# Nanobody variants against a Comamonas MerR family regulator

An arginine projects from a helix of the target, a MerR family transcriptional regulator from Comamonas, and meets both aromatic and acidic side chains in the nanobody's CDR2. Around it lie more arginines, exposed hydrophobic residues and a long N-terminal loop. All structures and outcomes here are computed predictions, plausible but not verified by measurement.

Target sequence: MPHYTTVHTSSLQIIDDDSLDAASLAQACQRNLDWVQARVVDGVLTPSTGTRNPEAVTSWRFAATCIVRARRVALLEHTYDADPQLAALTVDLMEEVLELRRRLHR

Starting nanobody: EVQLVESGGGVVQPGRSLRLSCAASGFTFRDSNMHWVRQAPGKGLEWIGNIFYDGFTLYNPSLKSLVTISRDDSTNTLYLQMNSLRAEDTAIYYCARSDPFGYEIEDLDYWGKGTLVTVSS

Co-folded model of the target and the binder:
């Protein structure tokens, strides 16, 4: 393993320059547009605009960090037959564990 | 058991291109997300980008136009193509692995030993 110092320059914030529309996000998750729409309406995924109005689906933009969340949710649903709420809760816990680990390494 | 071996480093002139390889063994490569990270002399780690198990790629925005990551699951090999190299691209380049849920530097569980790239006129 290489020696390295903990440096936040490799954080996910660097990826926020890119965004996807809903169709591209669906493709990135190997899902259809209806899946993305449902997960936004349910609050599992949040577009950059923050709106959950399903009629706005063609105007939604998603930050690159949402790609990670969406792919994790989709993978949990597929791999473990998790319902969407359980998948979302699991991803929330994954995100919390990572945040706590960062604080402990400070 | 798990091994990641980078190759293709060396001295290269500014403006040239270079392709690095990472040979993987000891795990199911096609099920893994793979990453490239570099460390310039006296600097911290800089994430370059990744390629997911299904071929989806994400890149560091500051490097996005200069690099391309690809994978060949039939040969268990990860690639980094770098173009228009500059002196500031001098660094040790590492490949690293995460599981299909892993995405952040904290998720990287196995690292190669690295290959040195020196960009010098």
């Amino acid at each position: 393993m290489p020696h390295y110092t903990t440096v936040h320059t490799s954080s996910l914030q660097i990826i926020d320059d890119d965004s996807l529309d809903a169709a591209s996000l669906a493709q990135a998750c190997q899902r259809n547009l209806d899946w993305v729409q449902a997960r936004v309406v349910d609050g599992v995924l949040t577009p950059s605009t923050g709106t959950r109005n399903p009629e706005a689906v063609t105007s939604w933009r998603f930050a690159a960090t949402c790609i990670v969340r969406a792919r994790r949710v989709a993978l949990l649903e597929h791999t473990y037959d998790a319902d969407p709420q359980l998948a979302a809760l699991t991803v929330d816990l994954m995100e919390e564990v990572l945040e706590l680990r960062r604080r402990l390494h400070r | 058991e798990v091994q990641l071996v980078e190759s293709g480093g060396g001295v290269v002139q500014p403006g040239r291109s270079l392709r690095l390889s990472c040979a993987a063994s000891g795990f199911t490569f096609r099920d893994s997300n793979m990453h490239w990270v570099r460390q310039a002399p006296g600097k911290g780690l800089e994430w370059i980008g990744n390629i997911f198990y299904d071929g989806f790629t994400l890149y560091n925005p500051s490097l996005k136009s200069l690099v391309t990551i690809s994978r060949d699951d039939s040969t268990n090999t990860l690639y980094l193509q770098m173009n228009s190299l500059r002196a500031e691209d001098t660094a040790i380049y590492y490949c690293a692995r995460s599981d299909p849920f892993g995405y952040e530097i904290e998720d990287l569980d196995y690292w190669g030993k690295g290959t040195l790239v020196t960009v010098s006129s």

Numbering is sequential along each chain and follows no antibody scheme. Each mutant is made from the best design so far and compared with it.

## D to Y at position 54

In CDR2, D54 forms a salt bridge with target R71 and a hydrogen bond with target Q30. The replacement is predicted to be severely damaging. The mutant cannot be placed reliably on the target, probably because a bulky, neutral ring cannot reproduce the pairing of a short acid with arginine. D54 stays.

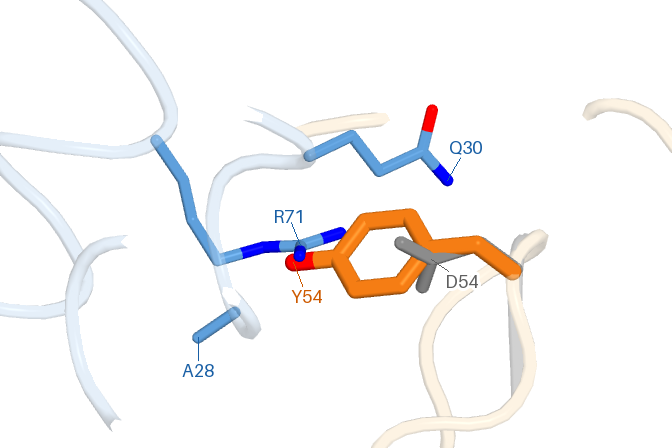
D to Y at position 54, laid onto the earlier pose, with the old side chain gray, the new one orange and target A28, Q30 and R71 blue. Here and below, any dashes link polar atoms that lie close in one sampled model; the discussion ignores those that don't recur across predictions.

## T to I at position 57 and D to E at position 107

T57 in CDR2 has no lasting target contact, while D107 in CDR3 forms a salt bridge with target R72. Predicted binding is stronger, and both replacements are carried forward. In a shifted pose, E107 keeps the bridge and also rests against target L98, whereas I57 gains no steady partner. The longer acid is the likelier contributor, though this mutant does not separate the two.

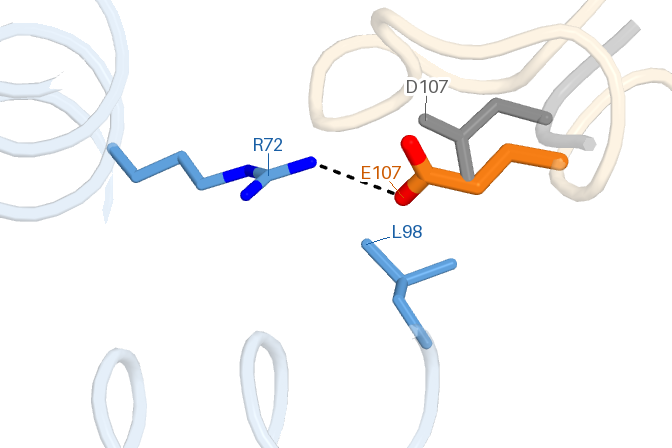
D to E at position 107, with target R72 and L98.

## R to S at position 30

The nanobody's R30, in CDR1, makes no consistent contact with the target. Serine is predicted to be tolerated, with no real gain, so arginine remains. The pose moves, but serine finds no partner either, suggesting that this side chain matters little to the interface.

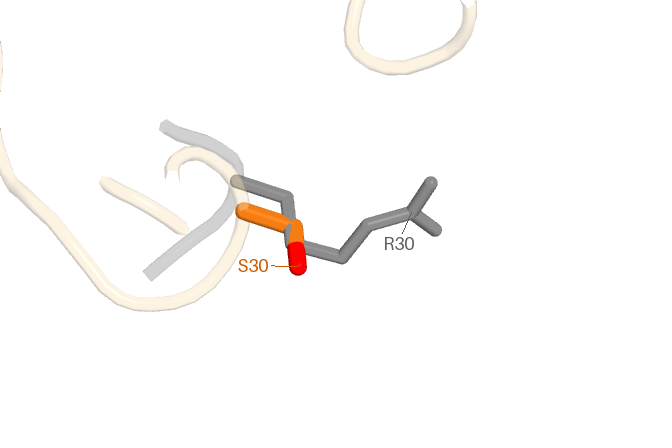
R to S at position 30, with no target residue near enough to draw.

## F to P at position 101

F101 in CDR3 lies against target L75, L76, Y80 and M94, and its backbone forms a hydrogen bond with target R72. With proline, predicted binding is far weaker, and F101 is kept. No dependable pose emerges. Proline removes the aromatic ring and constrains the backbone, so it may disrupt both kinds of contact.

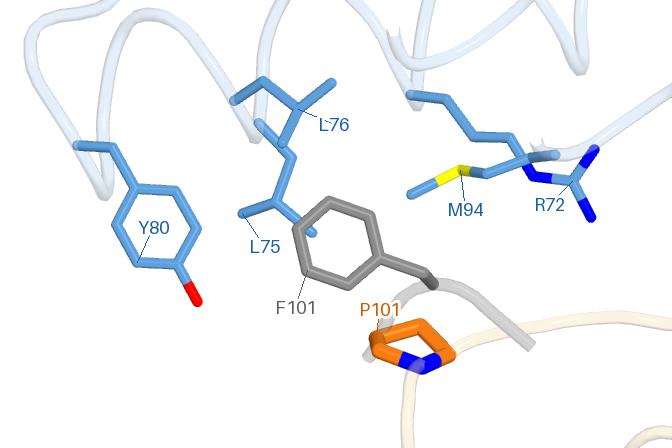
F to P at position 101, laid onto the earlier pose beside target R72, L75, L76, Y80 and M94.

## F to E at position 56 and F to I at position 101

F56 in CDR2 covers target A28, I67 and R71, while F101 occupies the hydrophobic patch around target L75 and M94. The pair is predicted to be very damaging and is dropped. The mutant's position on the target is uncertain. Glutamate may bring charge onto a partly nonpolar surface, and branched isoleucine may fit poorly where a flat ring lay. Either could be responsible.

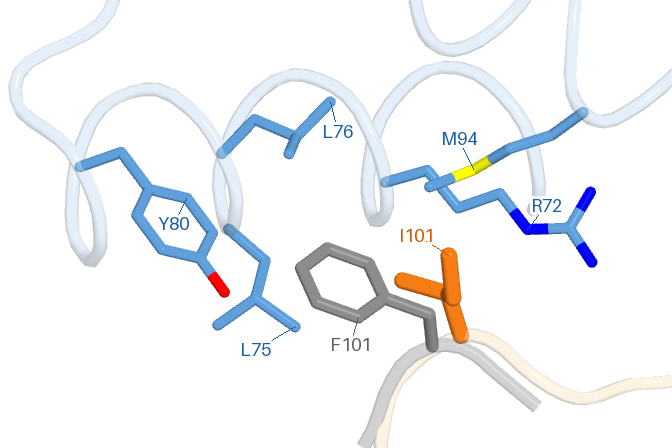
F to I at position 101, overlaid on the earlier pose with target R72, L75, L76, Y80 and M94.

## L to Y at position 58 and F to M at position 101

L58 in CDR2 has no stable partner, whereas F101 contacts target R72, L75, L76, Y80 and M94. Predicted binding weakens, and neither replacement is kept. As the pose shifts, Y58 only grazes target I14, I15, I67 and R71. M101 retains the backbone hydrogen bond and lies against R72, L75, L76 and M94, but not Y80. A flexible chain may fill this patch less well than a ring, although Y58 could share the cost.

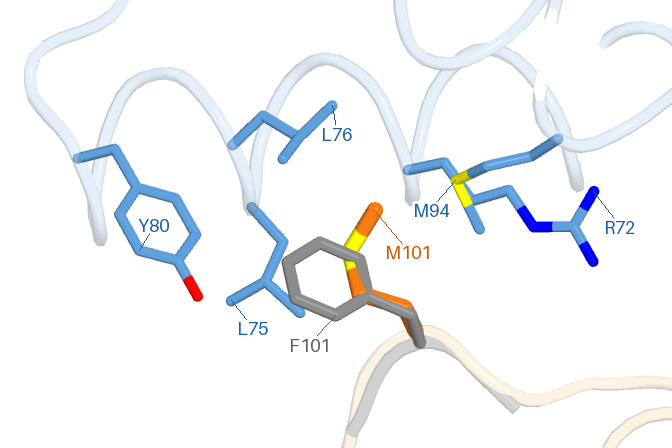
F to M at position 101, with target R72, L75, L76, Y80 and M94.

## F to P at position 56 and F to L at position 101

F56 rests on target A28, I67 and R71, and F101 on target L75, L76, Y80 and M94. This combination is predicted to be damaging, so both phenylalanines stay. In the altered pose, P56 merely brushes R71. L101 holds the backbone bond to target R72 and touches R72, L75 and L76, but misses Y80 and M94. Lost hydrophobic coverage at either position could explain the result.

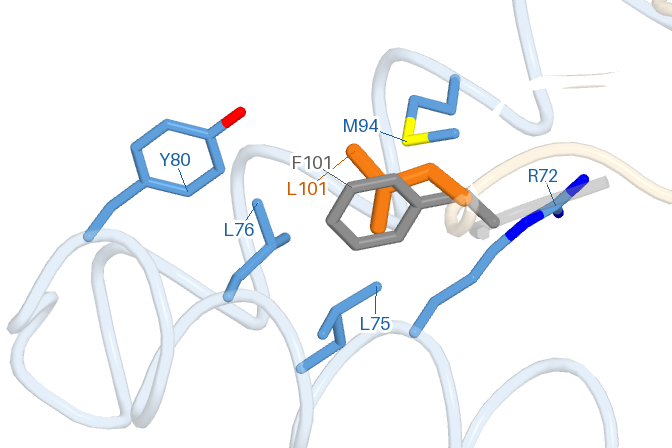
F to L at position 101, with target R72, L75, L76, Y80 and M94.

## F to R at position 52

F52 in CDR2 makes only glancing contact with target R71. Arginine makes predicted binding much weaker and is not adopted. No trustworthy pose is found. A positive charge here plausibly repels R71 or competes with it for the nanobody's D54, so even a light contact can restrict what a position accepts.

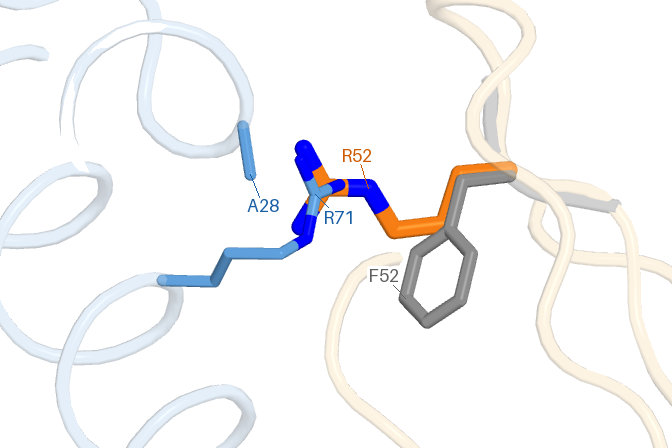
F to R at position 52, laid onto the earlier pose near target A28 and R71.

## D to E at position 54 and Y to V at position 103

D54 pairs with target Q30 and R71. Y103 in CDR3 lies against target V68 and R72 and forms a hydrogen bond with R71. Together the replacements are predicted to be highly damaging, and they are discarded. The mutant has no reliable placement. Glutamate keeps the charge but may be too long, and valine lacks tyrosine's reach and hydroxyl, so R71 could lose either partner.

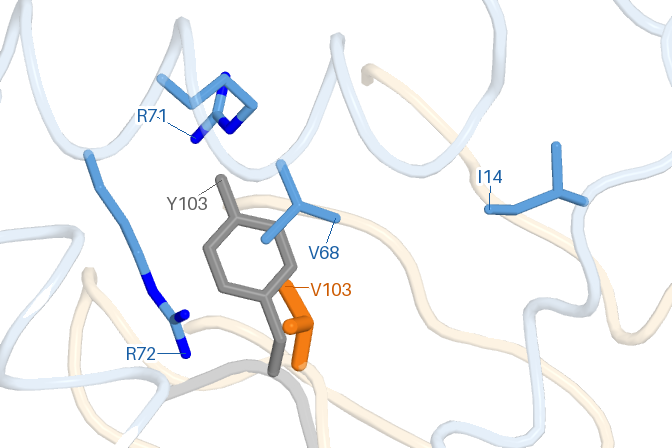
Y to V at position 103, with target I14, V68, R71 and R72.

## F to Y at position 52 and D to H at position 54

F52 skims target R71, while D54 bonds to both that arginine and target Q30. Predicted binding is far weaker, leaving the best design so far unchanged. The pose is too uncertain to assign contacts. Loss of the salt bridge would fit the earlier mutants at position 54, but this pair alone cannot show which replacement is responsible.

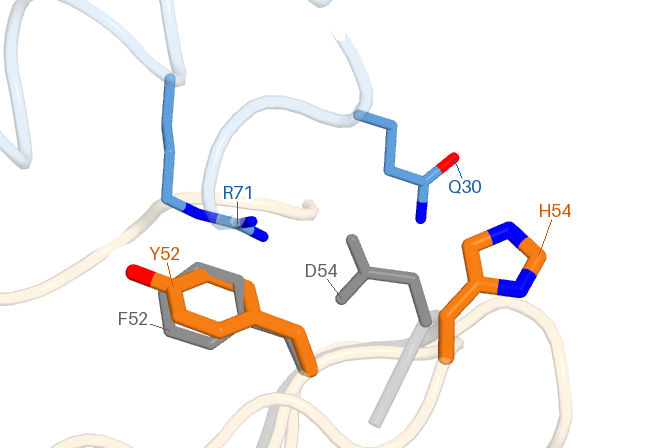
F to Y at position 52 and D to H at position 54, laid onto the earlier pose with target Q30 and R71.

## I to K at position 57

I57 in CDR2 has no persistent contact with the target. Predicted binding is about the same with lysine, and I57 is retained. Despite a shift in pose, K57 also stays unengaged, which probably explains why a charge is accepted here.

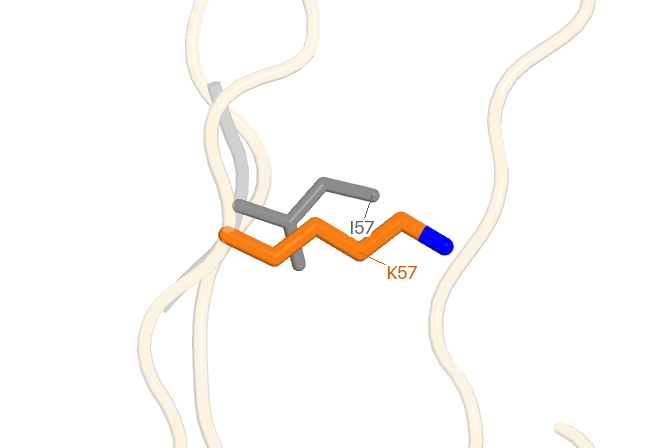
I to K at position 57, with no target residue close enough to show.

## I to N at position 105

I105 in CDR3 lacks a steady target partner. The replacement is predicted to be tolerated but brings no advantage, so it is set aside. The pose shifts and N105 brushes target L12, apparently too lightly to matter.

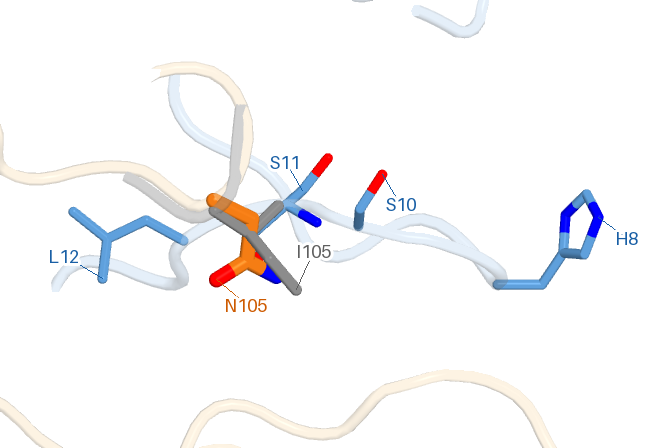
I to N at position 105, near target H8, S10, S11 and L12.

## F to W at position 101

F101 spans target L75, L76, Y80 and M94, with its backbone bonded to target R72. Tryptophan is predicted to be damaging and is not kept. In a changed pose, it preserves the backbone bond and touches L75, L76 and Y80, but trades M94 for target T79. Elsewhere, the nanobody's I105 meets target Y4. The larger ring seems to suit the patch less well despite these new contacts.

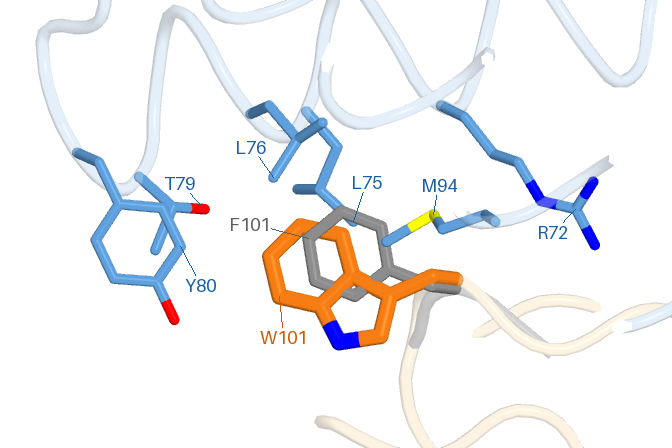
F to W at position 101, with target R72, L75, L76, T79, Y80 and M94.

## F to Y at position 52

F52 lightly touches target R71, and this time it is replaced alone. Predicted binding is far stronger, making this mutant the best design so far. The pose adjusts and Y52 settles against R71, while the nanobody's Y103 stops resting on target R72. Closer contact between the ring and the arginine may account for the gain, though no hydrogen bond from the new hydroxyl to the target is evident. The result also points to H54 as the likely problem in the earlier pair.

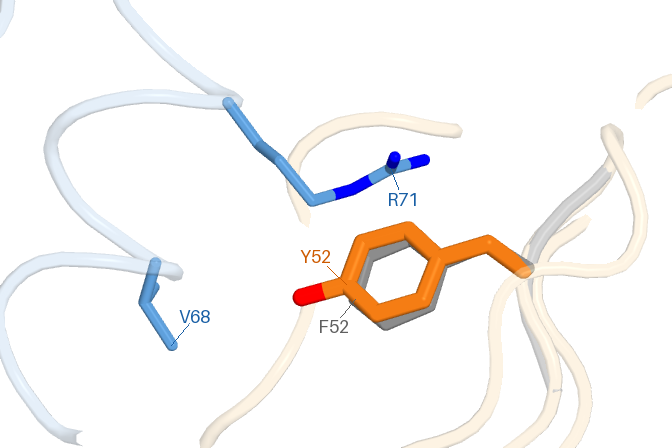
F to Y at position 52, with the old binder laid onto the new pose beside target V68 and R71.

## F to W at position 101 alongside Y52

With Y52 in place, F101 lies against target R72, L75, L76 and M94 and keeps its backbone bond to R72. Tryptophan again weakens predicted binding, so F101 remains. W101 holds the bond but rests only on L75 and M94, and the nanobody's E104 loses contact with target L98. A similar outcome in both backgrounds suggests that the patch is a poor match for this larger ring.

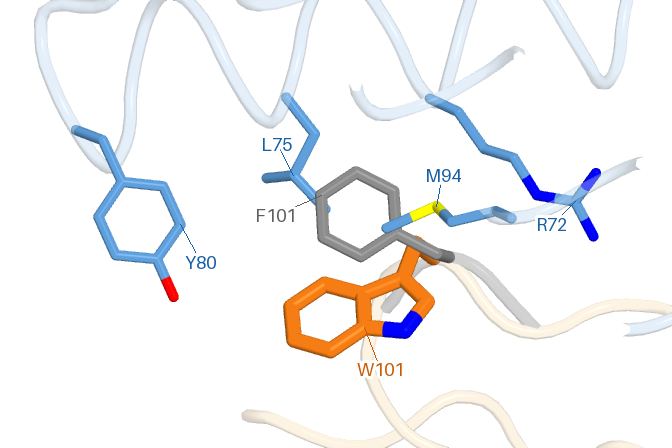
F to W at position 101, with the old binder laid onto the new pose beside target R72, L75, Y80 and M94.

## E to D at position 104

E104 in CDR3 touches target L98 and forms a salt bridge with target R102. The replacement is predicted to be advantageous and is carried forward. D104 keeps both contacts and adds target Q13 as the pose shifts. The nanobody's Y103 regains its contact with target R72 and forms a hydrogen bond with R102, while framework W47 meets target I14. The shorter acid may let neighbouring residues sit closer to the target.

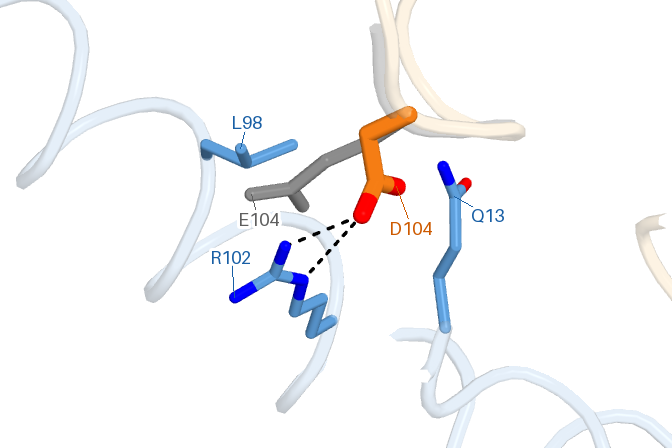
E to D at position 104, with the old binder laid onto the new pose beside target Q13, L98 and R102.

## Y to F at position 53

Y53 in CDR2 leans on target L75. Predicted binding is essentially unchanged, and tyrosine stays. F53 makes the same contact, which suggests that the ring provides it and the hydroxyl adds little.

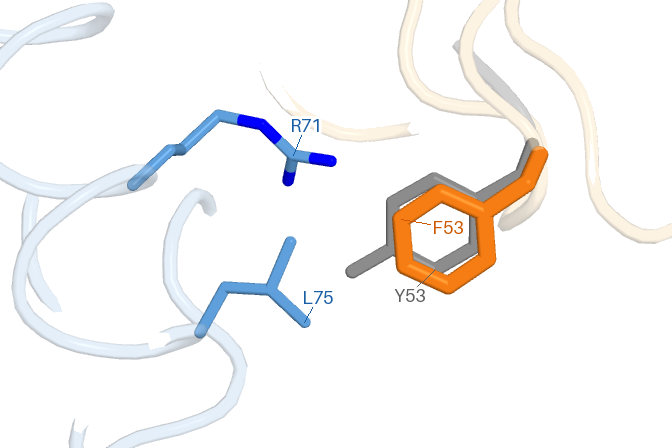
Y to F at position 53, with target R71 and L75.

## The resulting design

The best design overall combines F to Y at position 52, T to I at position 57, E to D at position 104 and D to E at position 107. Its predicted binding is far stronger than that of the starting nanobody, and its interface is modelled with confidence.

Final sequence: EVQLVESGGGVVQPGRSLRLSCAASGFTFRDSNMHWVRQAPGKGLEWIGNIYYDGFILYNPSLKSLVTISRDDSTNTLYLQMNSLRAEDTAIYYCARSDPFGYDIEELDYWGKGTLVTVSS

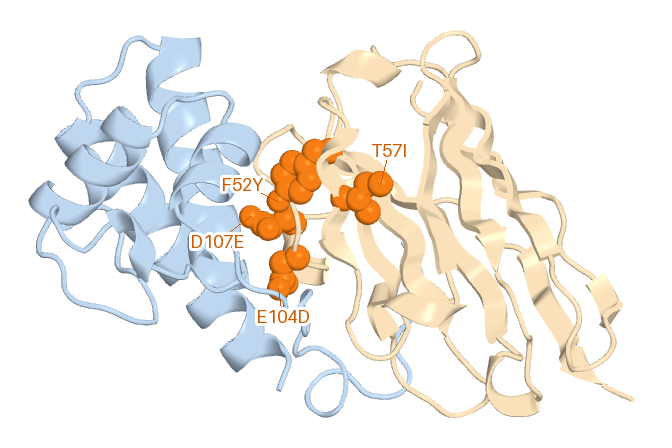
The whole final complex, with the target pale blue, the nanobody pale orange and side chains that differ from the start as orange spheres.

## What this target wants from a binder

Around target R71, the predictions favor a short acid flanked by aromatic rings. The nanobody's D54 supplies the salt bridge, while Y52 and F56 lie against the arginine, with tyrosine strongly preferred to phenylalanine at position 52. On target L75, L76 and M94, they favor phenylalanine at position 101. The rings of F56 and Y103 also look useful, although neither is replaced alone.

Target R72 and R102 pair with CDR3 acids whose length appears to matter: aspartate is favored at position 104 and, on the evidence of a double mutant, glutamate at 107. Framework residues, including L45, W47, P61 and K64, meet the target's N-terminal loop in the model, but their preferences are untested.

The predictions argue against arginine at position 52 and against proline or tryptophan at 101. Every mutant that gives up D54 or F101 has weaker predicted binding. Positions 30, 53, 57 and 105 tolerate the replacements tried and appear to offer the most freedom.